User: An arginine on a strand, beside a hydrophobic patch, marks this site on the DUF4878 domain-containing protein from Sphingomonas sp. SORGH_AS_0879.

The target: MNRFVILAIGCVSVGACSKTEKPEDVARAFIVDNAAGRGAEVLERIDPAVRPLAGMMVAAAPKTATSGPPPHGGIKTVEVLDTKTVDPDYAIVETVSHFGDGTEVSRTAKLRRVDGKWYITM

The starting nanobody: QVQLQESGGGLVQPGGSLRLSCAASGTLFIFRVMGWYRQAPGKERELVASIIGDYFPNYAESVEGRFTISRDNVKNTLYLQMNSLKPEDTAMYYCRDDNYNSWGQGTQVTVSS

Structure prediction before any mutation:
């Protein structure tokens, strides 16, 4: 269906958001939260196995990086190009971020499923 | 694998500024951890600054307020803006990519009058 499903729109609906986020939904949310400087949300999506290392780095960050305008006009949309489940608990998601100035950046997410939930991993 | 190439080092007077660059190759992962380390003669290599993604920098206390780490994902380049440089900032500066467990070759920064 629509690959541009805006996660934030789905999550503002009354009732529960998606009961189980798909790997591509987790990757999109990670990119959006990271761009917005939402460190706590970013950390919660990181694989528990690597989270302590990431936590030391994120905990030192101030509440928001409020300096300056976002580079390249900020992220406008995040497109998912492909999702591959390498095995039942490991996925690779290919994304493209579309910036306000018209530039695009392709990025790859690696994800691991832990207790039925997908996490960003290294 | 990834290739990391530092540039921008040099000789500068106390109070001066330099901007280091680290051009990186390889896949852009959304969970990407990169950083700058330095090693002065006779000392251990120490973390100077690191960044997760675009917005979560971390700094050593000795450089906080003077150095700024940033990243341009379009250019796949990591930066370290160094202001108010002091003689104790003299060191070889290394770029590191945690995702690839890789180091650059380093660029020398020398602060002397």

How do they meet?

Reply: Nothing here is measured: structures are predicted, and each effect is judged by how the model scores the interface.

In the binder's CDR1, Leu28 and Ile30 hydrogen-bond backbone to backbone with target Thr108, while Ile30 and Phe31 lie against the patch around target Phe30 and Ile120. In CDR2, Asp54 forms a salt bridge with that arginine, target Arg107, and Tyr55 and Phe56 rest on target Asn34.

User: What do D54G and Y55G do to the binder?

Reply: They are predicted to diminish binding sharply. Glycines remove both the salt bridge to target Arg107 and the ring covering target Asn34 and Ala35, and may loosen the loop. No reliable pose emerges, so the starting design remains the current lead.

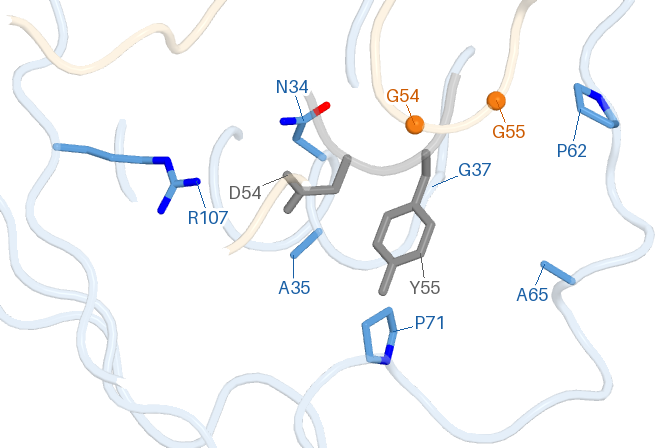
D54G and Y55G, with old side chains in gray, new residues in orange, and target residues including Asn34, Ala35 and Arg107 in blue. Here and below, any dashes link polar atoms that lie close in one sampled model; a bond that most other predictions lack is treated as absent in the text.

User: And L28S with P57Y?

Reply: That variant is far less likely to bind, by the model, which cannot place it with confidence. Binder Leu28 leans on target Arg107, while binder Pro57 only grazes target Met57 and Ala60. Lost packing or lost proline rigidity could be responsible.

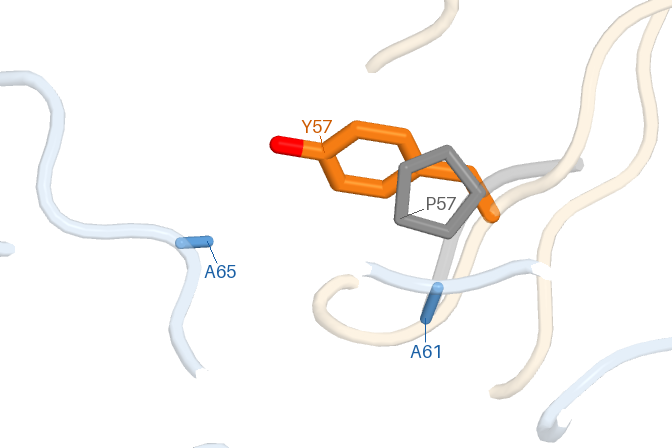
P57Y laid onto the earlier pose, near target Ala61 and Ala65.

User: How about F31L with S50D?

Reply: The pair is far inferior by the score, with no dependable pose. Binder Phe31 sits among target Phe30, Ile46 and Ile120, and binder Ser50 brushes target Met57. Leucine offers less bulk and aspartate brings charge near a hydrophobic surface, but this step cannot separate their effects.

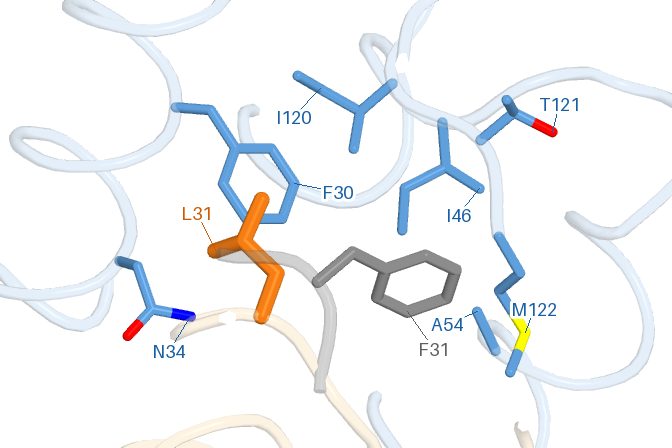
F31L overlaid on the earlier pose, among target Phe30, Ile46, Ile120 and Met122.

User: What follows from I30Y and D54Y?

Reply: Predicted binding diminishes greatly, and the placement becomes uncertain. Binder Ile30 fits between the target's helical Phe30 and Ile31 and its strand residue Ala109, where tyrosine may be too large. The other change also removes the charge paired with target Arg107.

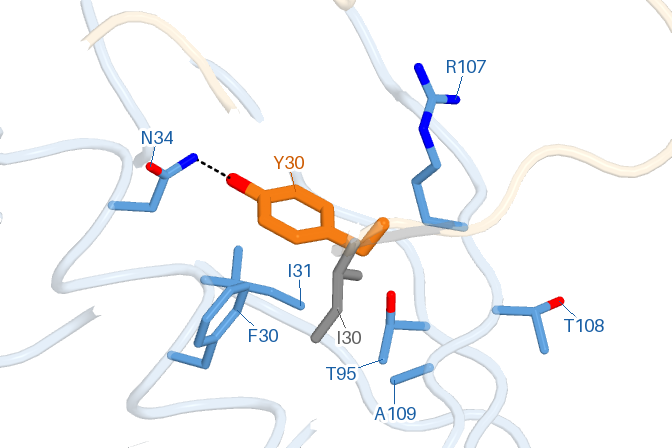
I30Y beside target Phe30, Ile31, Arg107 and Ala109.

User: What about G53T alone?

Reply: By the model, it is much less likely to bind. Binder Gly53 just reaches target Asn34, and the threonine variant has no trustworthy pose. In this sequence, the loop may depend on glycine's small size or flexibility.

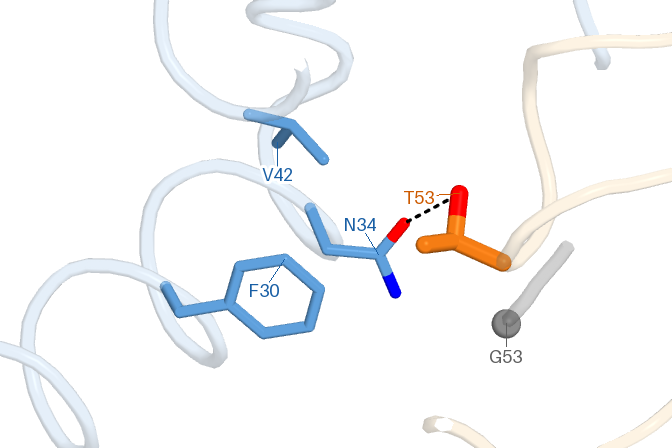
G53T near target Phe30, Asn34 and Val42.

User: And I52W?

Reply: It is far inferior by the score. Binder Ile52 rests against target Ala54 and Met57, whereas tryptophan yields no convincing arrangement. Both are hydrophobic, so size or shape is the likelier problem.

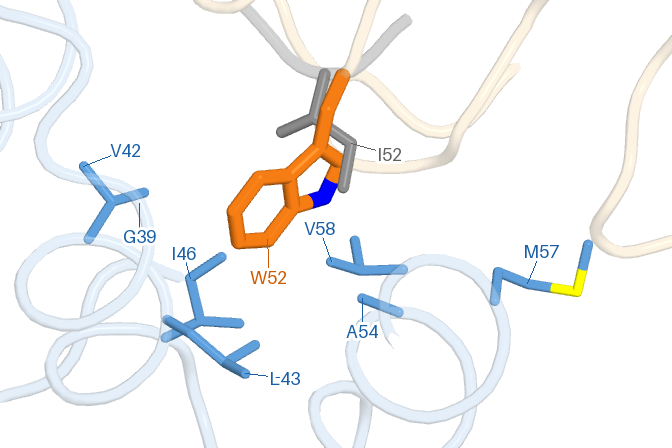
I52W with target Ile46, Ala54 and Met57.

User: What happens with S50A, F56Y and D98I?

Reply: Together they are predicted to diminish binding severely, leaving the pose unresolved. Binder Phe56 contacts target Gly39, Val42 and Val58, where an added hydroxyl may fit poorly. Binder Ser50 and Asp98 only skim target Met57 and Met122, respectively, but could support the loops. The starting design is still the current lead.

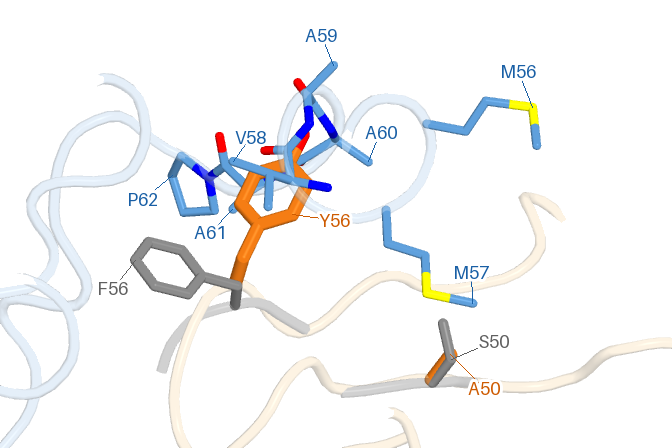
F56Y and S50A laid onto the earlier pose, beside target Met56 through Pro62.

User: How do L28I, F29D and G53T fare?

Reply: This design is more likely to bind, by the model, and becomes the current lead. Binder Ile28 keeps leucine's contacts with target Arg107 and Thr108. Where binder Phe29 lay against target Thr108 and Lys110, Asp29 forms a salt bridge with the lysine. Binder Thr53 lightly touches target Phe30 and Asn34, and binder Tyr55 and Asn73 gain hydrogen bonds to target Asn34 and Arg107, respectively.

The salt bridge is a plausible contributor, though nothing isolates it. Since G53T alone fares badly, either its effect depends on its companions or they outweigh it.

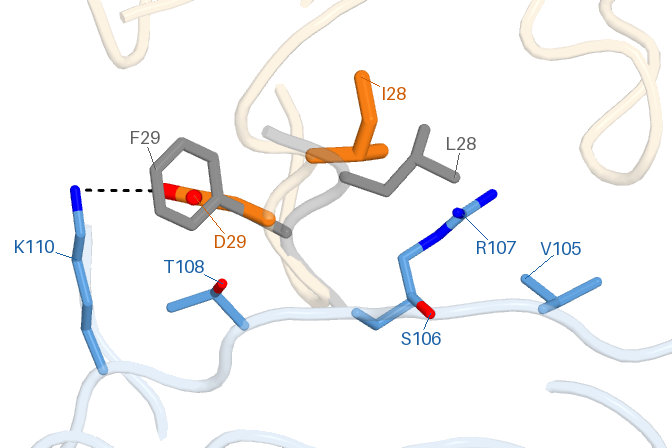
L28I and F29D along target Arg107, Thr108 and Lys110.

User: What does F31Y do from there?

Reply: It is about level by the score and is not kept. Tyrosine meets the same target residues as phenylalanine, including Phe30, Ile46 and Ile120, so the patch seems to tolerate the hydroxyl without rewarding it.

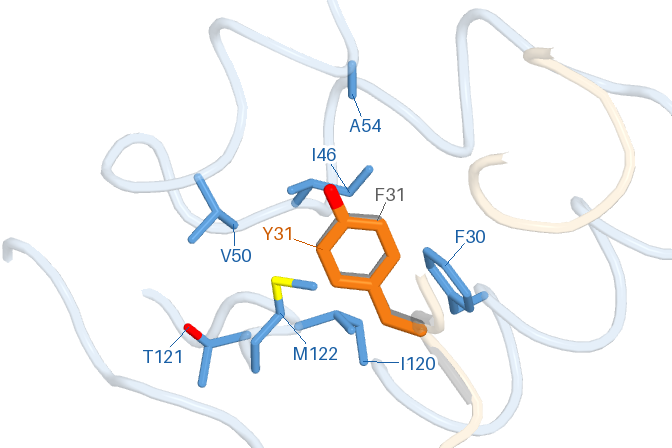
F31Y among target Phe30, Ile46, Val50 and Ile120.

User: And I30P with N99R?

Reply: The variant is far less likely to bind, by the model, and finds no reliable placement. Binder Ile30 makes a backbone hydrogen bond with target Thr108, and proline, lacking an amide hydrogen, could disrupt that pairing. Binder Asn99 scarcely reaches target Met122, though arginine there may also cost something.

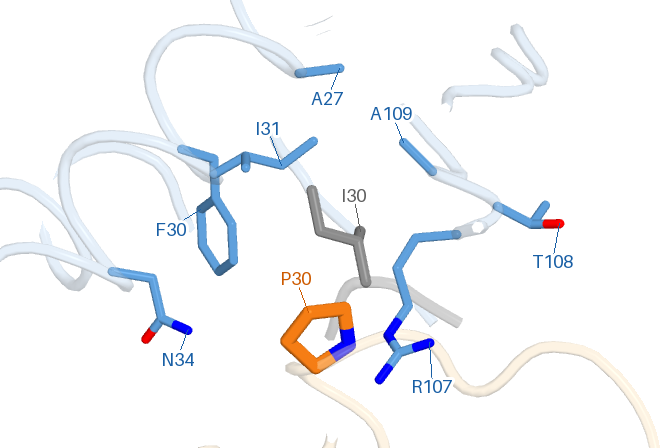
I30P overlaid on the earlier pose, near target Phe30, Ile31 and Thr108.

User: What about Y55L?

Reply: It is predicted to boost binding and joins the current lead. Leucine gives up tyrosine's hydrogen bond to the target Asn34 backbone and its contact with target Thr64, but stays against Asn34 and Gly37. Binder Thr53 now hydrogen-bonds to target Asn34, binder Phe56 reaches target Leu43 and Pro62, and binder Arg32 no longer sits near the like-charged target Arg107. The smaller side chain may let its neighbours settle.

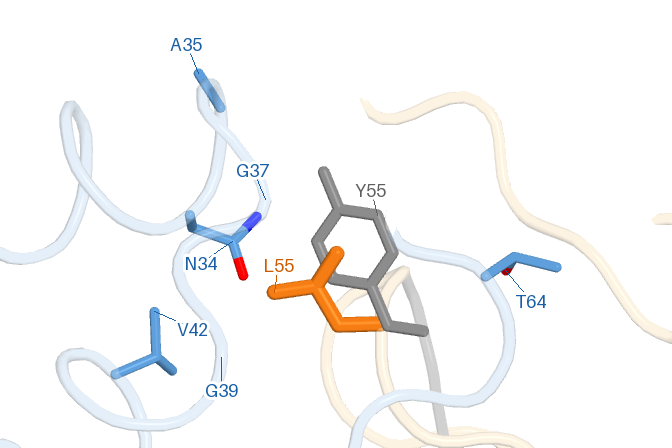
Y55L beside target Asn34, Gly37 and Thr64.

User: How does I28L with F56Q compare?

Reply: It is inferior by the score. Binder position 28 keeps its contacts, but Gln56 loses the ring's packing against target Gly39, Val42, Leu43 and Pro62, merely brushing target Ala60, Ala61 and Lys63. That points toward the polar replacement without isolating it.

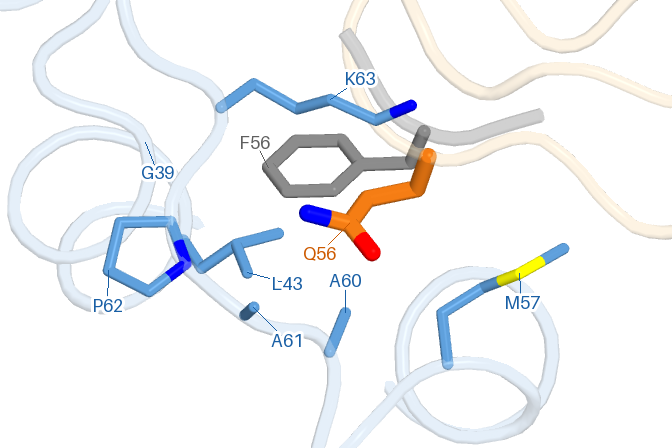
F56Q near target Gly39, Leu43, Ala60 and Pro62.

User: And Y100E?

Reply: Predicted binding is essentially unchanged, so the current lead stands. Binder Tyr100 hydrogen-bonds to target Lys110, while glutamate makes no lasting contact despite its complementary charge. That bond appears dispensable.

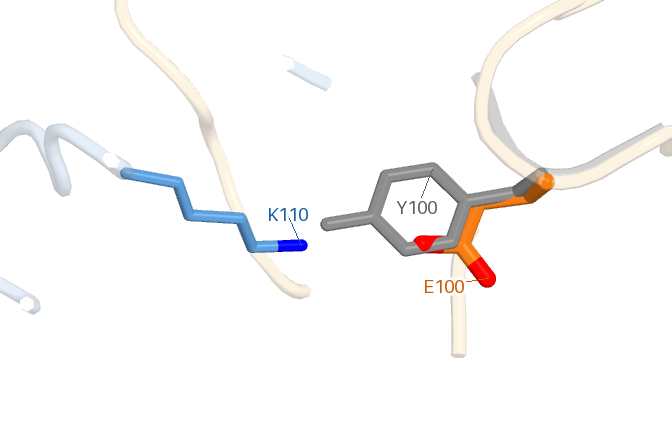
Y100E with target Lys110.

User: What comes of F31L and R32N?

Reply: The pair is superior by the score, and both changes enter the current lead. Binder Leu31 retains the ring's contacts apart from target Val50. Neither arginine nor asparagine at binder position 32 holds a steady contact. Binder Asp29 gains packing against target Lys110, while binder Phe56 loses target Leu43.

These contacts do not clearly explain the gain. Leucine is acceptable here, so its earlier poor result may reflect S50D or the different background.

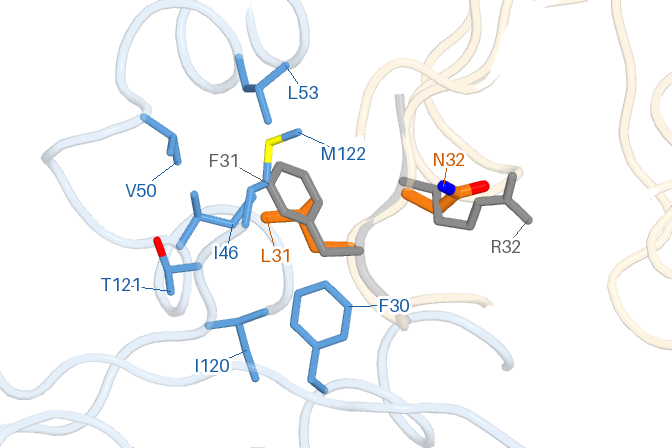
F31L and R32N, with target Phe30, Ile46, Leu53 and Ile120.

User: What about I30V, P57T and Y100T?

Reply: That design is about as likely to bind, by the model, and is not carried forward. Binder Val30 preserves isoleucine's packing and backbone bond. The threonines give up proline's contact with target Lys63 and tyrosine's bond to target Lys110, at no evident net cost.

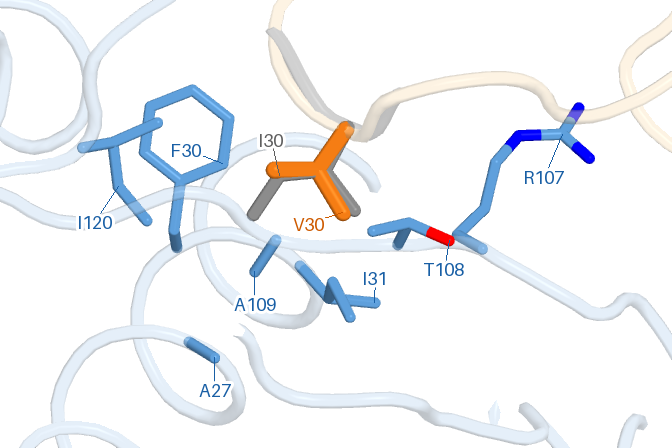
I30V among target Phe30, Ile31, Thr108 and Ile120.

User: And N99F?

Reply: It is predicted to diminish binding. Phenylalanine settles against target Met122, which asparagine only grazes, but binder Leu31, Ile52 and Asn58 lose contact with target Phe30, Leu53 and Met56, respectively. Extra packing at the edge seems to unsettle the centre.

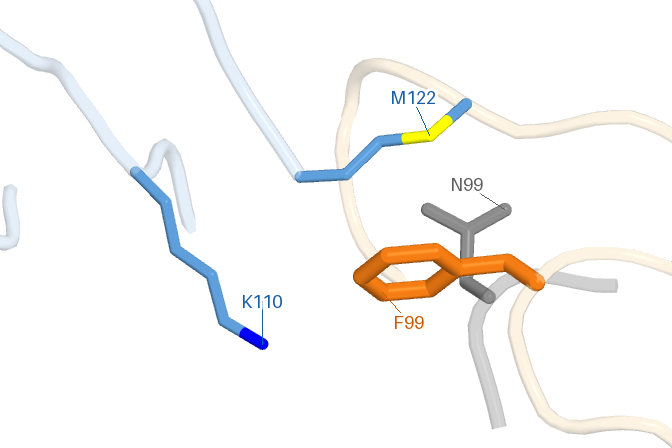
N99F near target Lys110 and Met122.

User: How do I28E, D54S and N99V turn out?

Reply: They are inferior by the score. Binder Glu28 keeps the backbone bond but stops packing against target Arg107 and lies near the like-charged target Glu94. Binder Asp54 hydrogen-bonds to target Asn34 in the current lead, and serine loses that bond. Binder Val99 gains packing with target Met122 while binder Leu31 loses target Phe30, echoing N99F. Any of these could contribute.

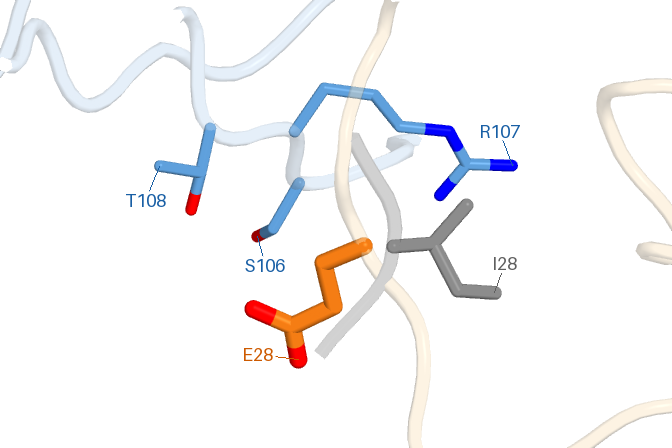
I28E beside target Ser106, Arg107 and Thr108.

User: What do D54G and L55G do?

Reply: They make the nanobody less likely to bind, by the model. Binder Gly54 loses the hydrogen bond to target Asn34, and Gly55 no longer covers target Asn34 and Gly37. Binder Thr53 also lets go of that asparagine, suggesting that these loop residues support one another.

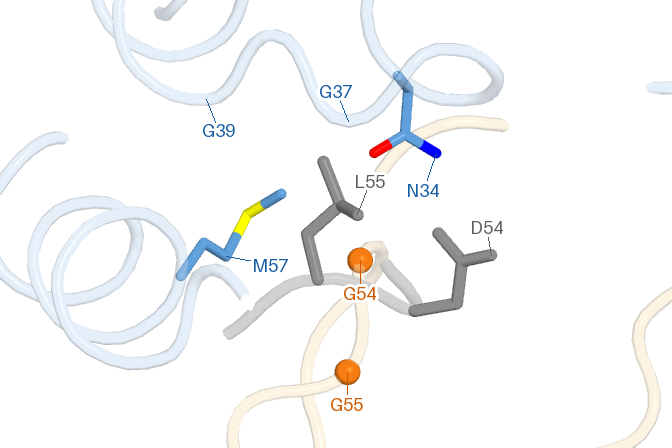
D54G and L55G near target Asn34, Gly37 and Gly39.

User: And I52F, T53S and F56P?

Reply: They are predicted to diminish binding greatly, and the pose shifts. Binder Phe52 keeps target Leu53 but trades target Met56 and Met57 for Met122. Binder Ser53 loses threonine's hold on target Phe30 and Asn34, and binder Pro56 keeps only target Met57 of the ring's partners. No single change can be blamed, and none is kept.

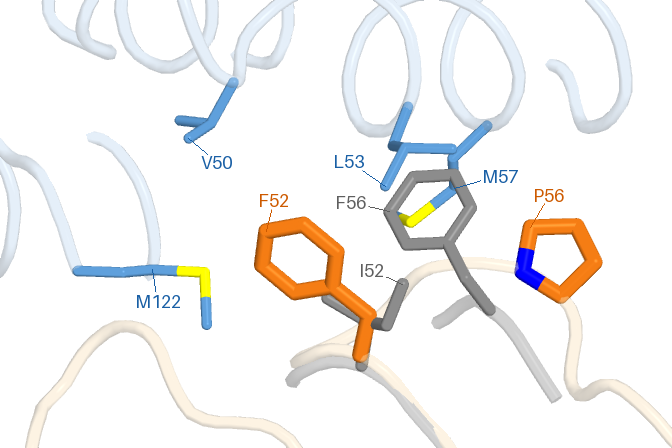
I52F and F56P, with the old binder laid onto the new pose, near target Leu53, Met57 and Met122.

User: Which design is best overall?

Reply: The current lead, carrying L28I, F29D, F31L, R32N, G53T and Y55L. It is far superior to the start by the score, and its interface is predicted with confidence.

Its sequence: QVQLQESGGGLVQPGGSLRLSCAASGTIDILNVMGWYRQAPGKERELVASIITDLFPNYAESVEGRFTISRDNVKNTLYLQMNSLKPEDTAMYYCRDDNYNSWGQGTQVTVSS

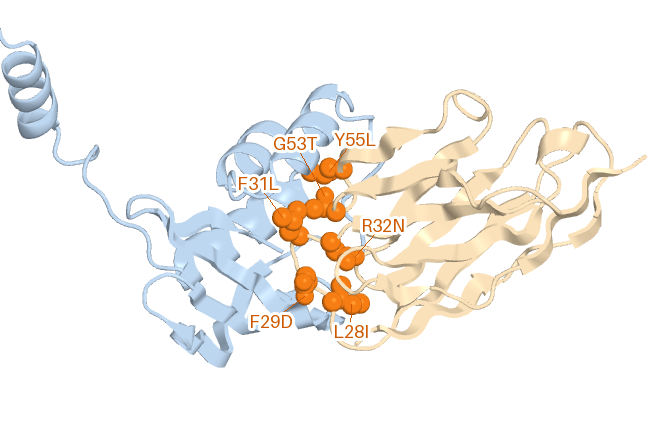
The whole final complex, with the target in pale blue, the binder in pale orange, and side chains that differ from the start as orange spheres.

User: What does this target want from a binder?

Reply: The predictions favor a CDR1 whose positions 28 and 30 pair with the backbone of target Thr108. They favor an aliphatic residue at binder position 28 against target Arg107, and the best design has aspartate at 29 facing target Lys110. The hydrophobic patch accepts isoleucine or valine at binder position 30, and leucine, phenylalanine or tyrosine at 31, depending on background.

In CDR2, they favor isoleucine at 52 against the target helix bearing Leu53 and Met57, binder Thr53 and Asp54 hydrogen-bonding to target Asn34, leucine at 55 and phenylalanine at 56. Many of these preferences come from combined changes, and threonine at 53 succeeds only in company. CDR3 seems to contribute less.

The predictions argue against tryptophan at binder position 52 and phenylalanine at 99. Less directly, they discourage proline or tyrosine at 30, a negative charge at 28, and stripping the side chains from 54 and 55.